Scientist: The target is a YlxR family protein from an unclassified Mesoplasma: MGQLTLRKEVVSQTLQPFESLIRVVKTPKDEILIDSTKTIKGRGVYLAPSLEAIRQARKKRLLDKGLKIRIPNHIYDQLEIEVKEHW

The starting nanobody, numbered sequentially along its chain, is: QVQLVESGGGLVQAGDSLTLSCAASGRTSSIKDMGWFRQHPGKEREFVASIYWSVDITYYADSVKGRFTISRDDVKNMVYLQMNSLKPEDTAVYYCAALKFNIITTNEKWYDYWGQGTQVTVSS

The two are predicted to dock like this:
Amino acid sequence: MGQLTLRKEVVSQTLQPFESLIRVVKTPKDEILIDSTKTIKGRGVYLAPSLEAIRQARKKRLLDKGLKIRIPNHIYDQLEIEVKEHW
Amino acid sequence: QVQLVESGGGLVQAGDSLTLSCAASGRTSSIKDMGWFRQHPGKEREFVASIYWSVDITYYADSVKGRFTISRDDVKNMVYLQMNSLKPEDTAVYYCAALKFNIITTNEKWYDYWGQGTQVTVSS
Repeated sequence: MGQLTLRKEVVSQTLQPFESLIRVVKTPKDEILIDSTKTIKGRGVYLAPSLEAIRQARKKRLLDKGLKIRIPNHIYDQLEIEVKEHW
Repeated sequence: QVQLVESGGGLVQAGDSLTLSCAASGRTSSIKDMGWFRQHPGKEREFVASIYWSVDITYYADSVKGRFTISRDDVKNMVYLQMNSLKPEDTAVYYCAALKFNIITTNEKWYDYWGQGTQVTVSS
């Protein structure tokens, strides 16, 4: 129900409001998606909506670790677009 | 390189049903998501529904949830919008759109390909 639902942000490792974070999910067919609607079922990983957070996550493979799968570089490029167009 | 053609629009009475179709042609293998937007007279275009191709994840605007159903035919590269319980406020030009990115979004800026639109008019 939560007015304020918290999730761990992968770069800072701190709990932050769900609505303030970018959600990235892995589908049952192992496809990696940016979930801009925040409604896709399943486990996601959460990233602060900033270019610096994206840079750190790319450098340290933080999304790969969180989703337990190799994240193609184009996903990180698309995250940069999401920051510019949504956040 | 991708062409989208809508069909199925028309004039109907409130409470009626209507099915819109969208045919994709050209370099369709690059398409990841197809969806529908609509533009009411004098308003900005708004998101209606989308379906993410590879896994059939669907998403709907709140105003149509429960009344509209999006579906696809992978063989024909077709997307359908079944519109039930139509209301006068559903009157709009409906646009088919497609994107090639790994995202599920309502933001039209992500959609690269657009049809010409089909008019749906719902009279009371």

All structures and binding outcomes here are computational estimates, not measurements.

What do N102R and I104P do in the binder's CDR3?

Colleague: That mutant underperforms badly in silico, with no reliable pose. Both original residues form backbone hydrogen bonds with target I34, and N102 also bonds to target E31, H74 and Q78. Proline lacks a backbone NH and could break that pairing, though arginine's bulk may contribute.

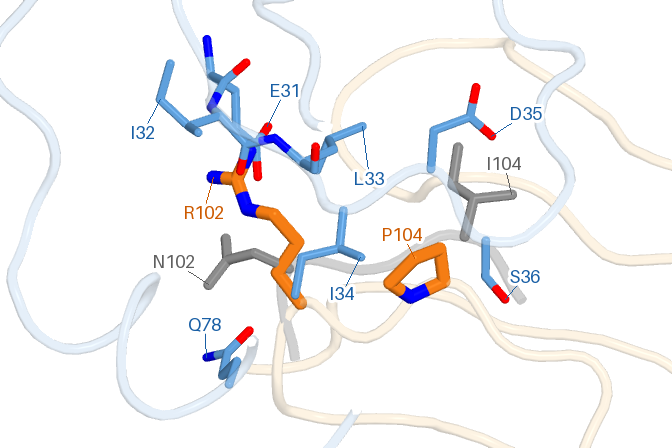
N102R and I104P overlaid on the earlier pose near target E31, I34, S36 and Q78, with old side chains gray, new ones orange and target residues blue. Each close-up shows one of several predicted models, with close polar atoms joined by dashes; the description keeps to bonds found in a majority of the models.

Scientist: What about K32R in CDR1, with I104K and D112H in CDR3?

Colleague: It is predicted to bind more tightly and becomes the running best. Lysine keeps isoleucine's backbone bonds to target I34 and S36 and its contact with I40, but leaves L33. Its long hydrocarbon stem plausibly substitutes for isoleucine. Neither R32 nor H112 holds a target contact, and binder Y52 loses target E31, so the contacts don't explain the gain.

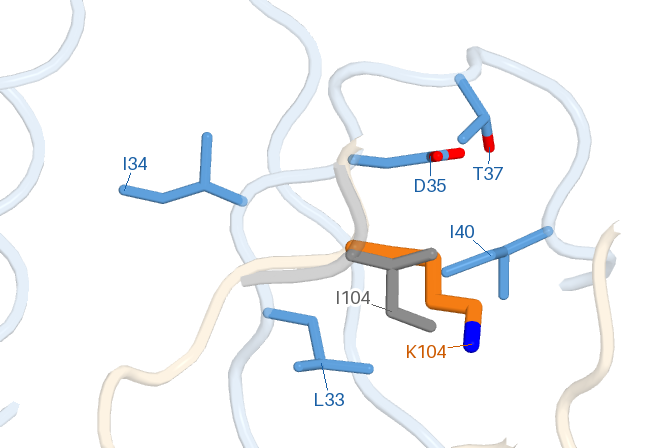
I104K beside target L33, I34 and I40.

Scientist: Suppose we add R32N, plus F101I and I103V in CDR3?

Colleague: Predicted binding is far weaker, and no dependable complex forms. Binder F101 rests against target Q78, and I103 against target I34. Smaller side chains may leave gaps there, but the three effects can't be separated.

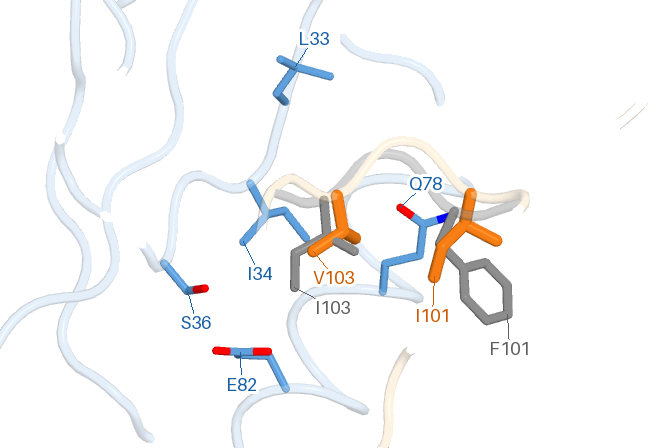
I103V and F101I near target I34, S36 and Q78.

Scientist: And V55A in CDR2 with K104G?

Colleague: The pair is computed to be highly unfavorable, leaving the placement uncertain. Alanine trims the side chain touching target K29. Glycine removes the one lying on target I40, and may loosen the backbone that pairs with I34 and S36.

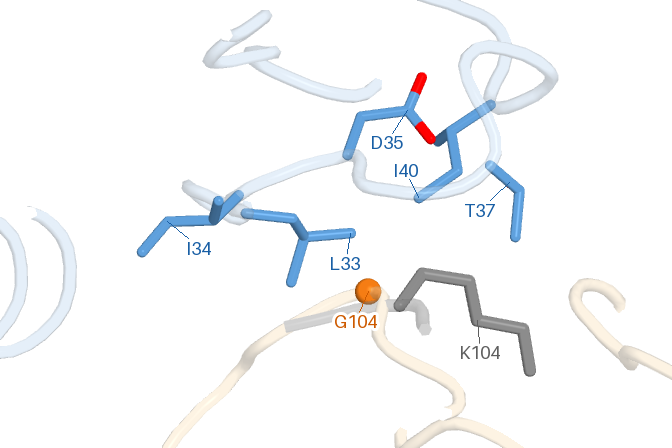
K104G beside target I34, T37 and I40.

Scientist: How do N102D and H112S fare?

Colleague: They outperform the running best in silico, and both are carried forward. Aspartate retains the backbone bonds to target I34 and Q78, the bond to H74 and the contact with I75, losing the side-chain bond to Q78. A carboxylate may suit that histidine. Position 112 stays off the target, while binder Y52, I57 and W110 gain contacts, so the credit is unclear.

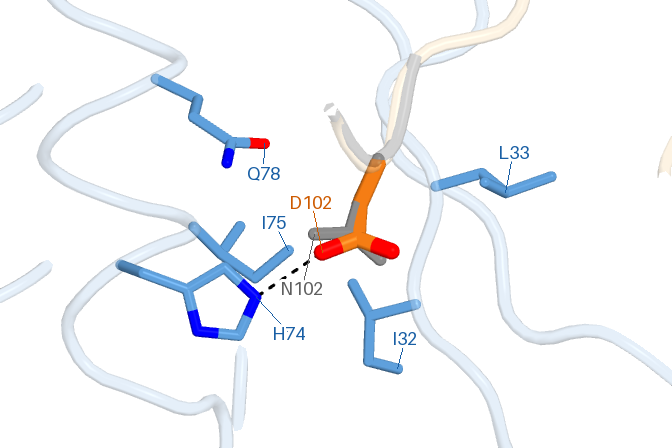
N102D among target H74, I75 and Q78.

Scientist: What happens with I103V, K104D and T105L, all in CDR3?

Colleague: This is expected to be a much weaker binder, without a trustworthy pose. Valine shortens the side chain against target I34 and S36. Aspartate puts a short, charged group where lysine meets hydrophobic target I40, a plausible mismatch. Binder T105 only grazes the target, so leucine's role is unclear.

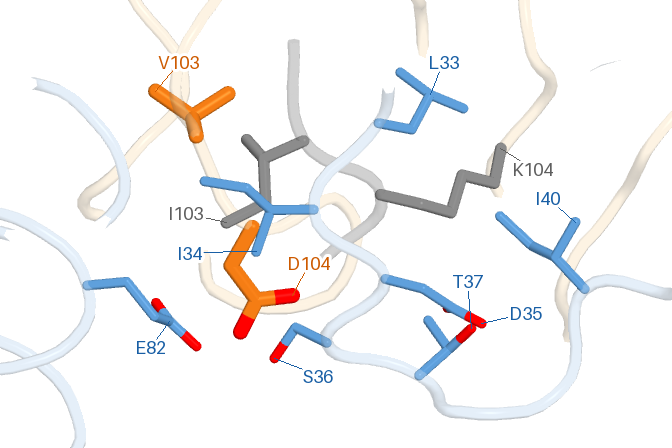
K104D and I103V overlaid on the earlier pose near target I34, S36 and I40.

Scientist: What about D102N with I103N?

Colleague: It falls far behind in silico, and the pose becomes unreliable. Asparagine at 102 is accommodated in earlier designs, so suspicion falls on I103N, which offers a polar amide to the hydrophobic side chain of target I34.

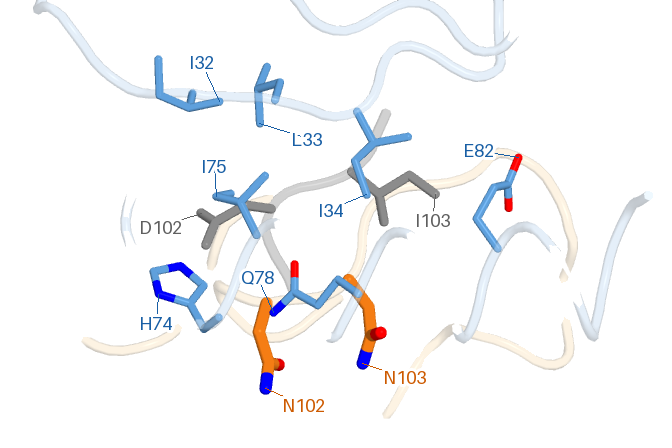
D102N and I103N overlaid on the earlier pose near target I34, H74 and Q78.

Scientist: How about Y52I in CDR2, with I103F and W110Y in CDR3?

Colleague: Much weaker binding is predicted, with no settled arrangement. Isoleucine cannot make Y52's hydrogen bond to target E31, and phenylalanine may crowd target I34. Binder W110 covers target Q78, I81 and E82 and bonds to E82, which a smaller ring may not reproduce. Any of these could be responsible.

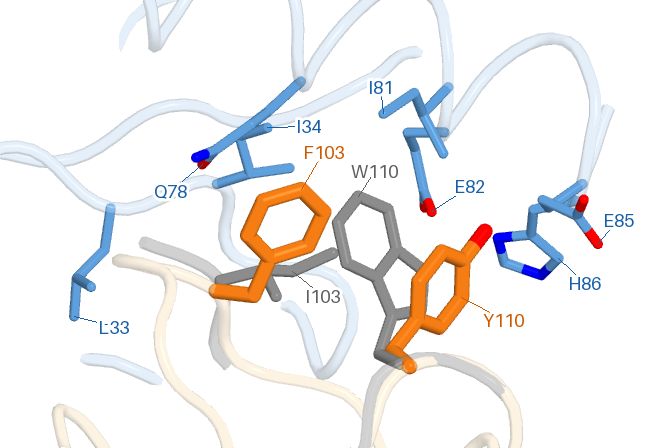
W110Y and I103F overlaid on the earlier pose near target I34, Q78, I81 and E82.

Scientist: And Y59F in CDR2 with D102E?

Colleague: Predicted binding is essentially unchanged, so the running best stays. Phenylalanine touches target T37 and T39 as tyrosine does, suggesting the hydroxyl is dispensable. Glutamate still bonds to target H74 and I34 and touches I75, although the backbone bond to Q78 disappears.

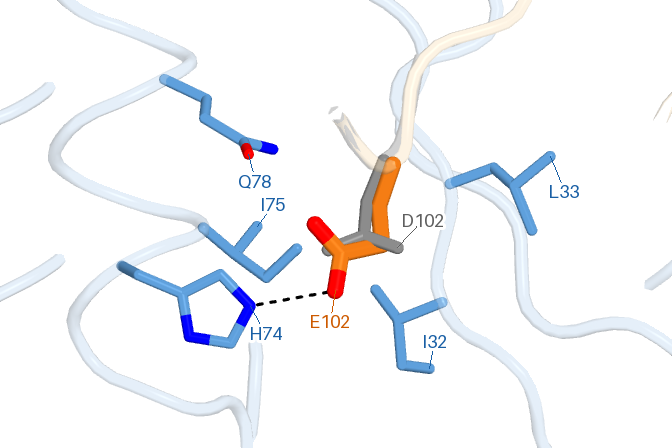
D102E beside target H74, I75 and Q78.

Scientist: What comes of W53L in CDR2 with D102Y?

Colleague: This mutant is expected to be a stronger binder and becomes the running best. Tyrosine trades the hydrogen bond to target H74 for packing against it, keeping the I75 contact and the backbone bonds to I34 and Q78. A ring may cover this helix well, and charge appears unnecessary. Position 53 has no lasting target contact with either residue, but could contribute indirectly.

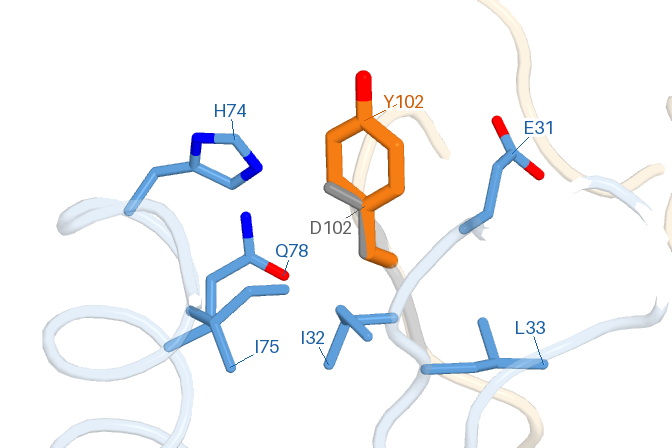
D102Y beside target H74, I75 and Q78.

Scientist: Then S54R in CDR2, with Y102V and K109R in CDR3?

Colleague: They are computed to be strongly unfavorable, despite new salt bridges from R54 to target E31 and R109 to target E85. Serine's hydrogen bond to E31 and backbone bond to target K29 are gone, and valine loses target H74 while touching L33 and Q78. Exposed salt bridges compete with water and may not repay those losses.

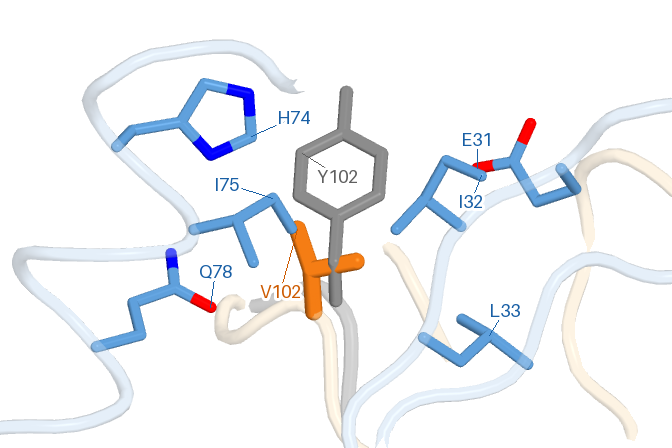
Y102V among target L33, H74, I75 and Q78.

Scientist: What do Y52R and F101R give?

Colleague: The mutant underperforms by a wide margin in silico, with no credible docking. Binder Y52 bonds to target E31 and leans on L33, while F101 meets target Q78. Arginine could pair with E31 in principle, but flexible, charged chains may replace these rings poorly.

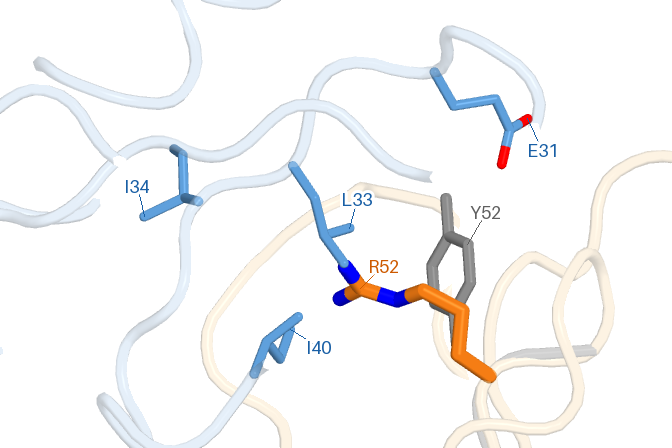
Y52R overlaid on the earlier pose near target E31 and L33.

Scientist: How about Y102A, K104W and W110N?

Colleague: Binding is predicted to be far weaker, and the pose is in doubt. Alanine and asparagine remove the rings covering the target's helices at H74, I75, Q78, I81 and E82. Tryptophan may also be too bulky beside target I40.

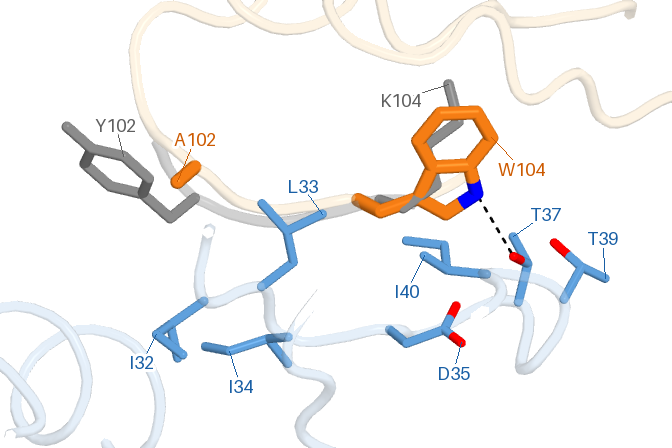
K104W and Y102A near target L33, I34 and I40.

Scientist: And D33A in CDR1, with Y102D and K104L?

Colleague: Together they are expected to make a much weaker binder. Aspartate regains the bond to target H74 but misses I75, while leucine keeps backbone pairing with target I34 and S36 and touches T37 and I40. Binder position 33 stays off the target, yet Y52 loses its bond to target E31, and S54 its bond to K29. Since D102 is tolerated earlier, the other changes may be disturbing CDR2.

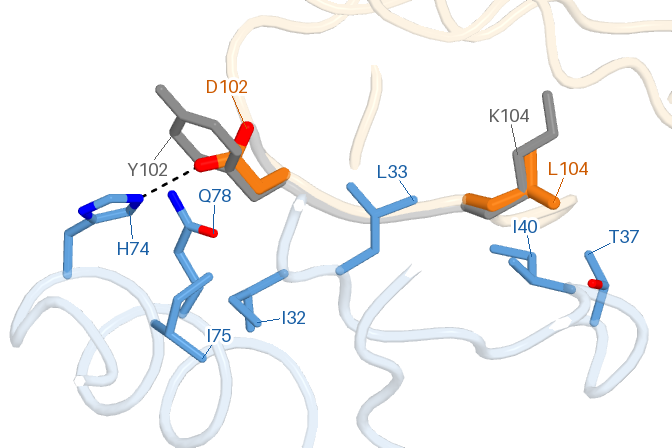
Y102D and K104L near target T37, I40, H74 and I75.

Scientist: What about I103L with N107T in CDR3?

Colleague: That is computed to be very unfavorable, with no convincing pose. Binder N107 only brushes target E85, whereas I103 sits against target I34. Leucine is equally hydrophobic but branches differently, so shape may matter, though threonine could also alter the loop.

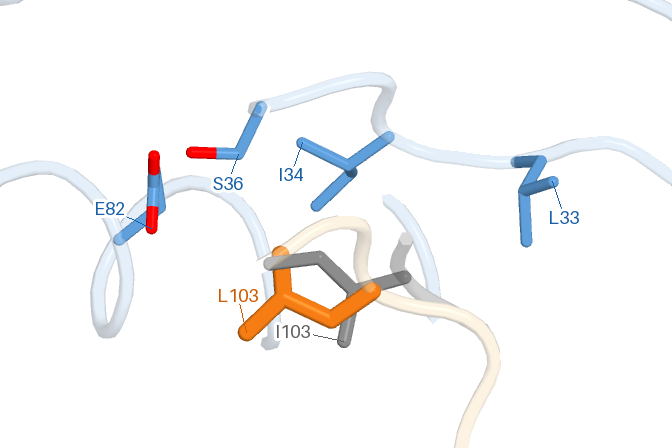
I103L overlaid on the earlier pose near target I34 and S36.

Scientist: What happens with Y59N, I103V and T105P?

Colleague: The mutant is predicted to bind far more weakly, and its position is unresolved. Asparagine removes the ring against target T37 and T39, valine offers less to target I34, and proline constrains the backbone next to the paired segment.

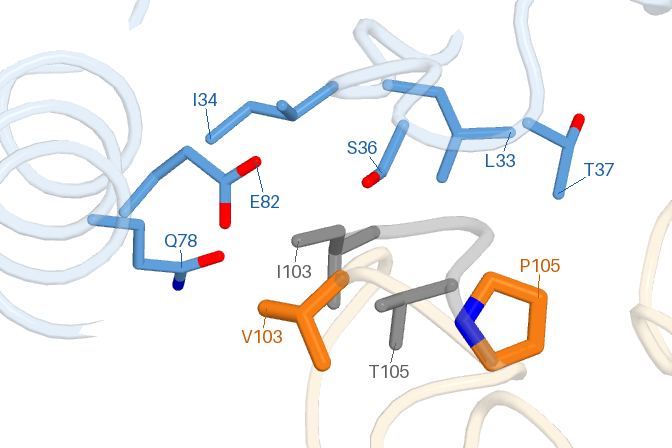
I103V and T105P overlaid on the earlier pose near target I34, S36 and T37.

Scientist: Which design comes out best overall?

Colleague: The one carrying K32R, W53L, N102Y, I104K and D112S. It has a confidently modelled interface and is predicted to bind far more tightly than the start: QVQLVESGGGLVQAGDSLTLSCAASGRTSSIRDMGWFRQHPGKEREFVASIYLSVDITYYADSVKGRFTISRDDVKNMVYLQMNSLKPEDTAVYYCAALKFYIKTTNEKWYSYWGQGTQVTVSS

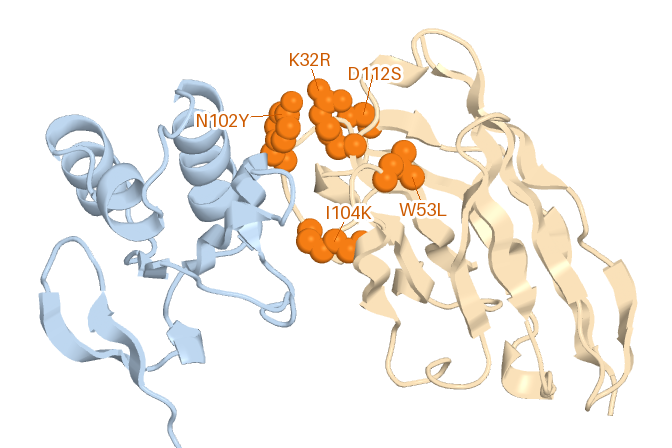
The final complex, with the target pale blue, the binder pale orange and side chains differing from the start as orange spheres.

Scientist: So what does this target want from a binder?

Colleague: The predictions favor CDR3 pairing its backbone with target I34 through T37, using binder positions 102 and 104. At 102, tyrosine against target H74 and I75 features in the best design, with asparagine, aspartate and glutamate also accommodated. At 104, lysine or isoleucine covers target I40. They favor keeping I103, since every mutant replacing it loses a reliable pose, though always alongside other changes.

Around that core, they favor F101 and W110 against the target's Q78 to E82 helix, Y52 and S54 hydrogen-bonding to target E31, small hydrophobic V55 by target T27 and K29, I57 on target I40, and an aromatic ring at 59. With the caution that changes come in groups, they argue against proline or glycine in or beside the paired segment, aspartate or tryptophan at 104, stripping away interface rings, and trading fitted contacts for salt bridges.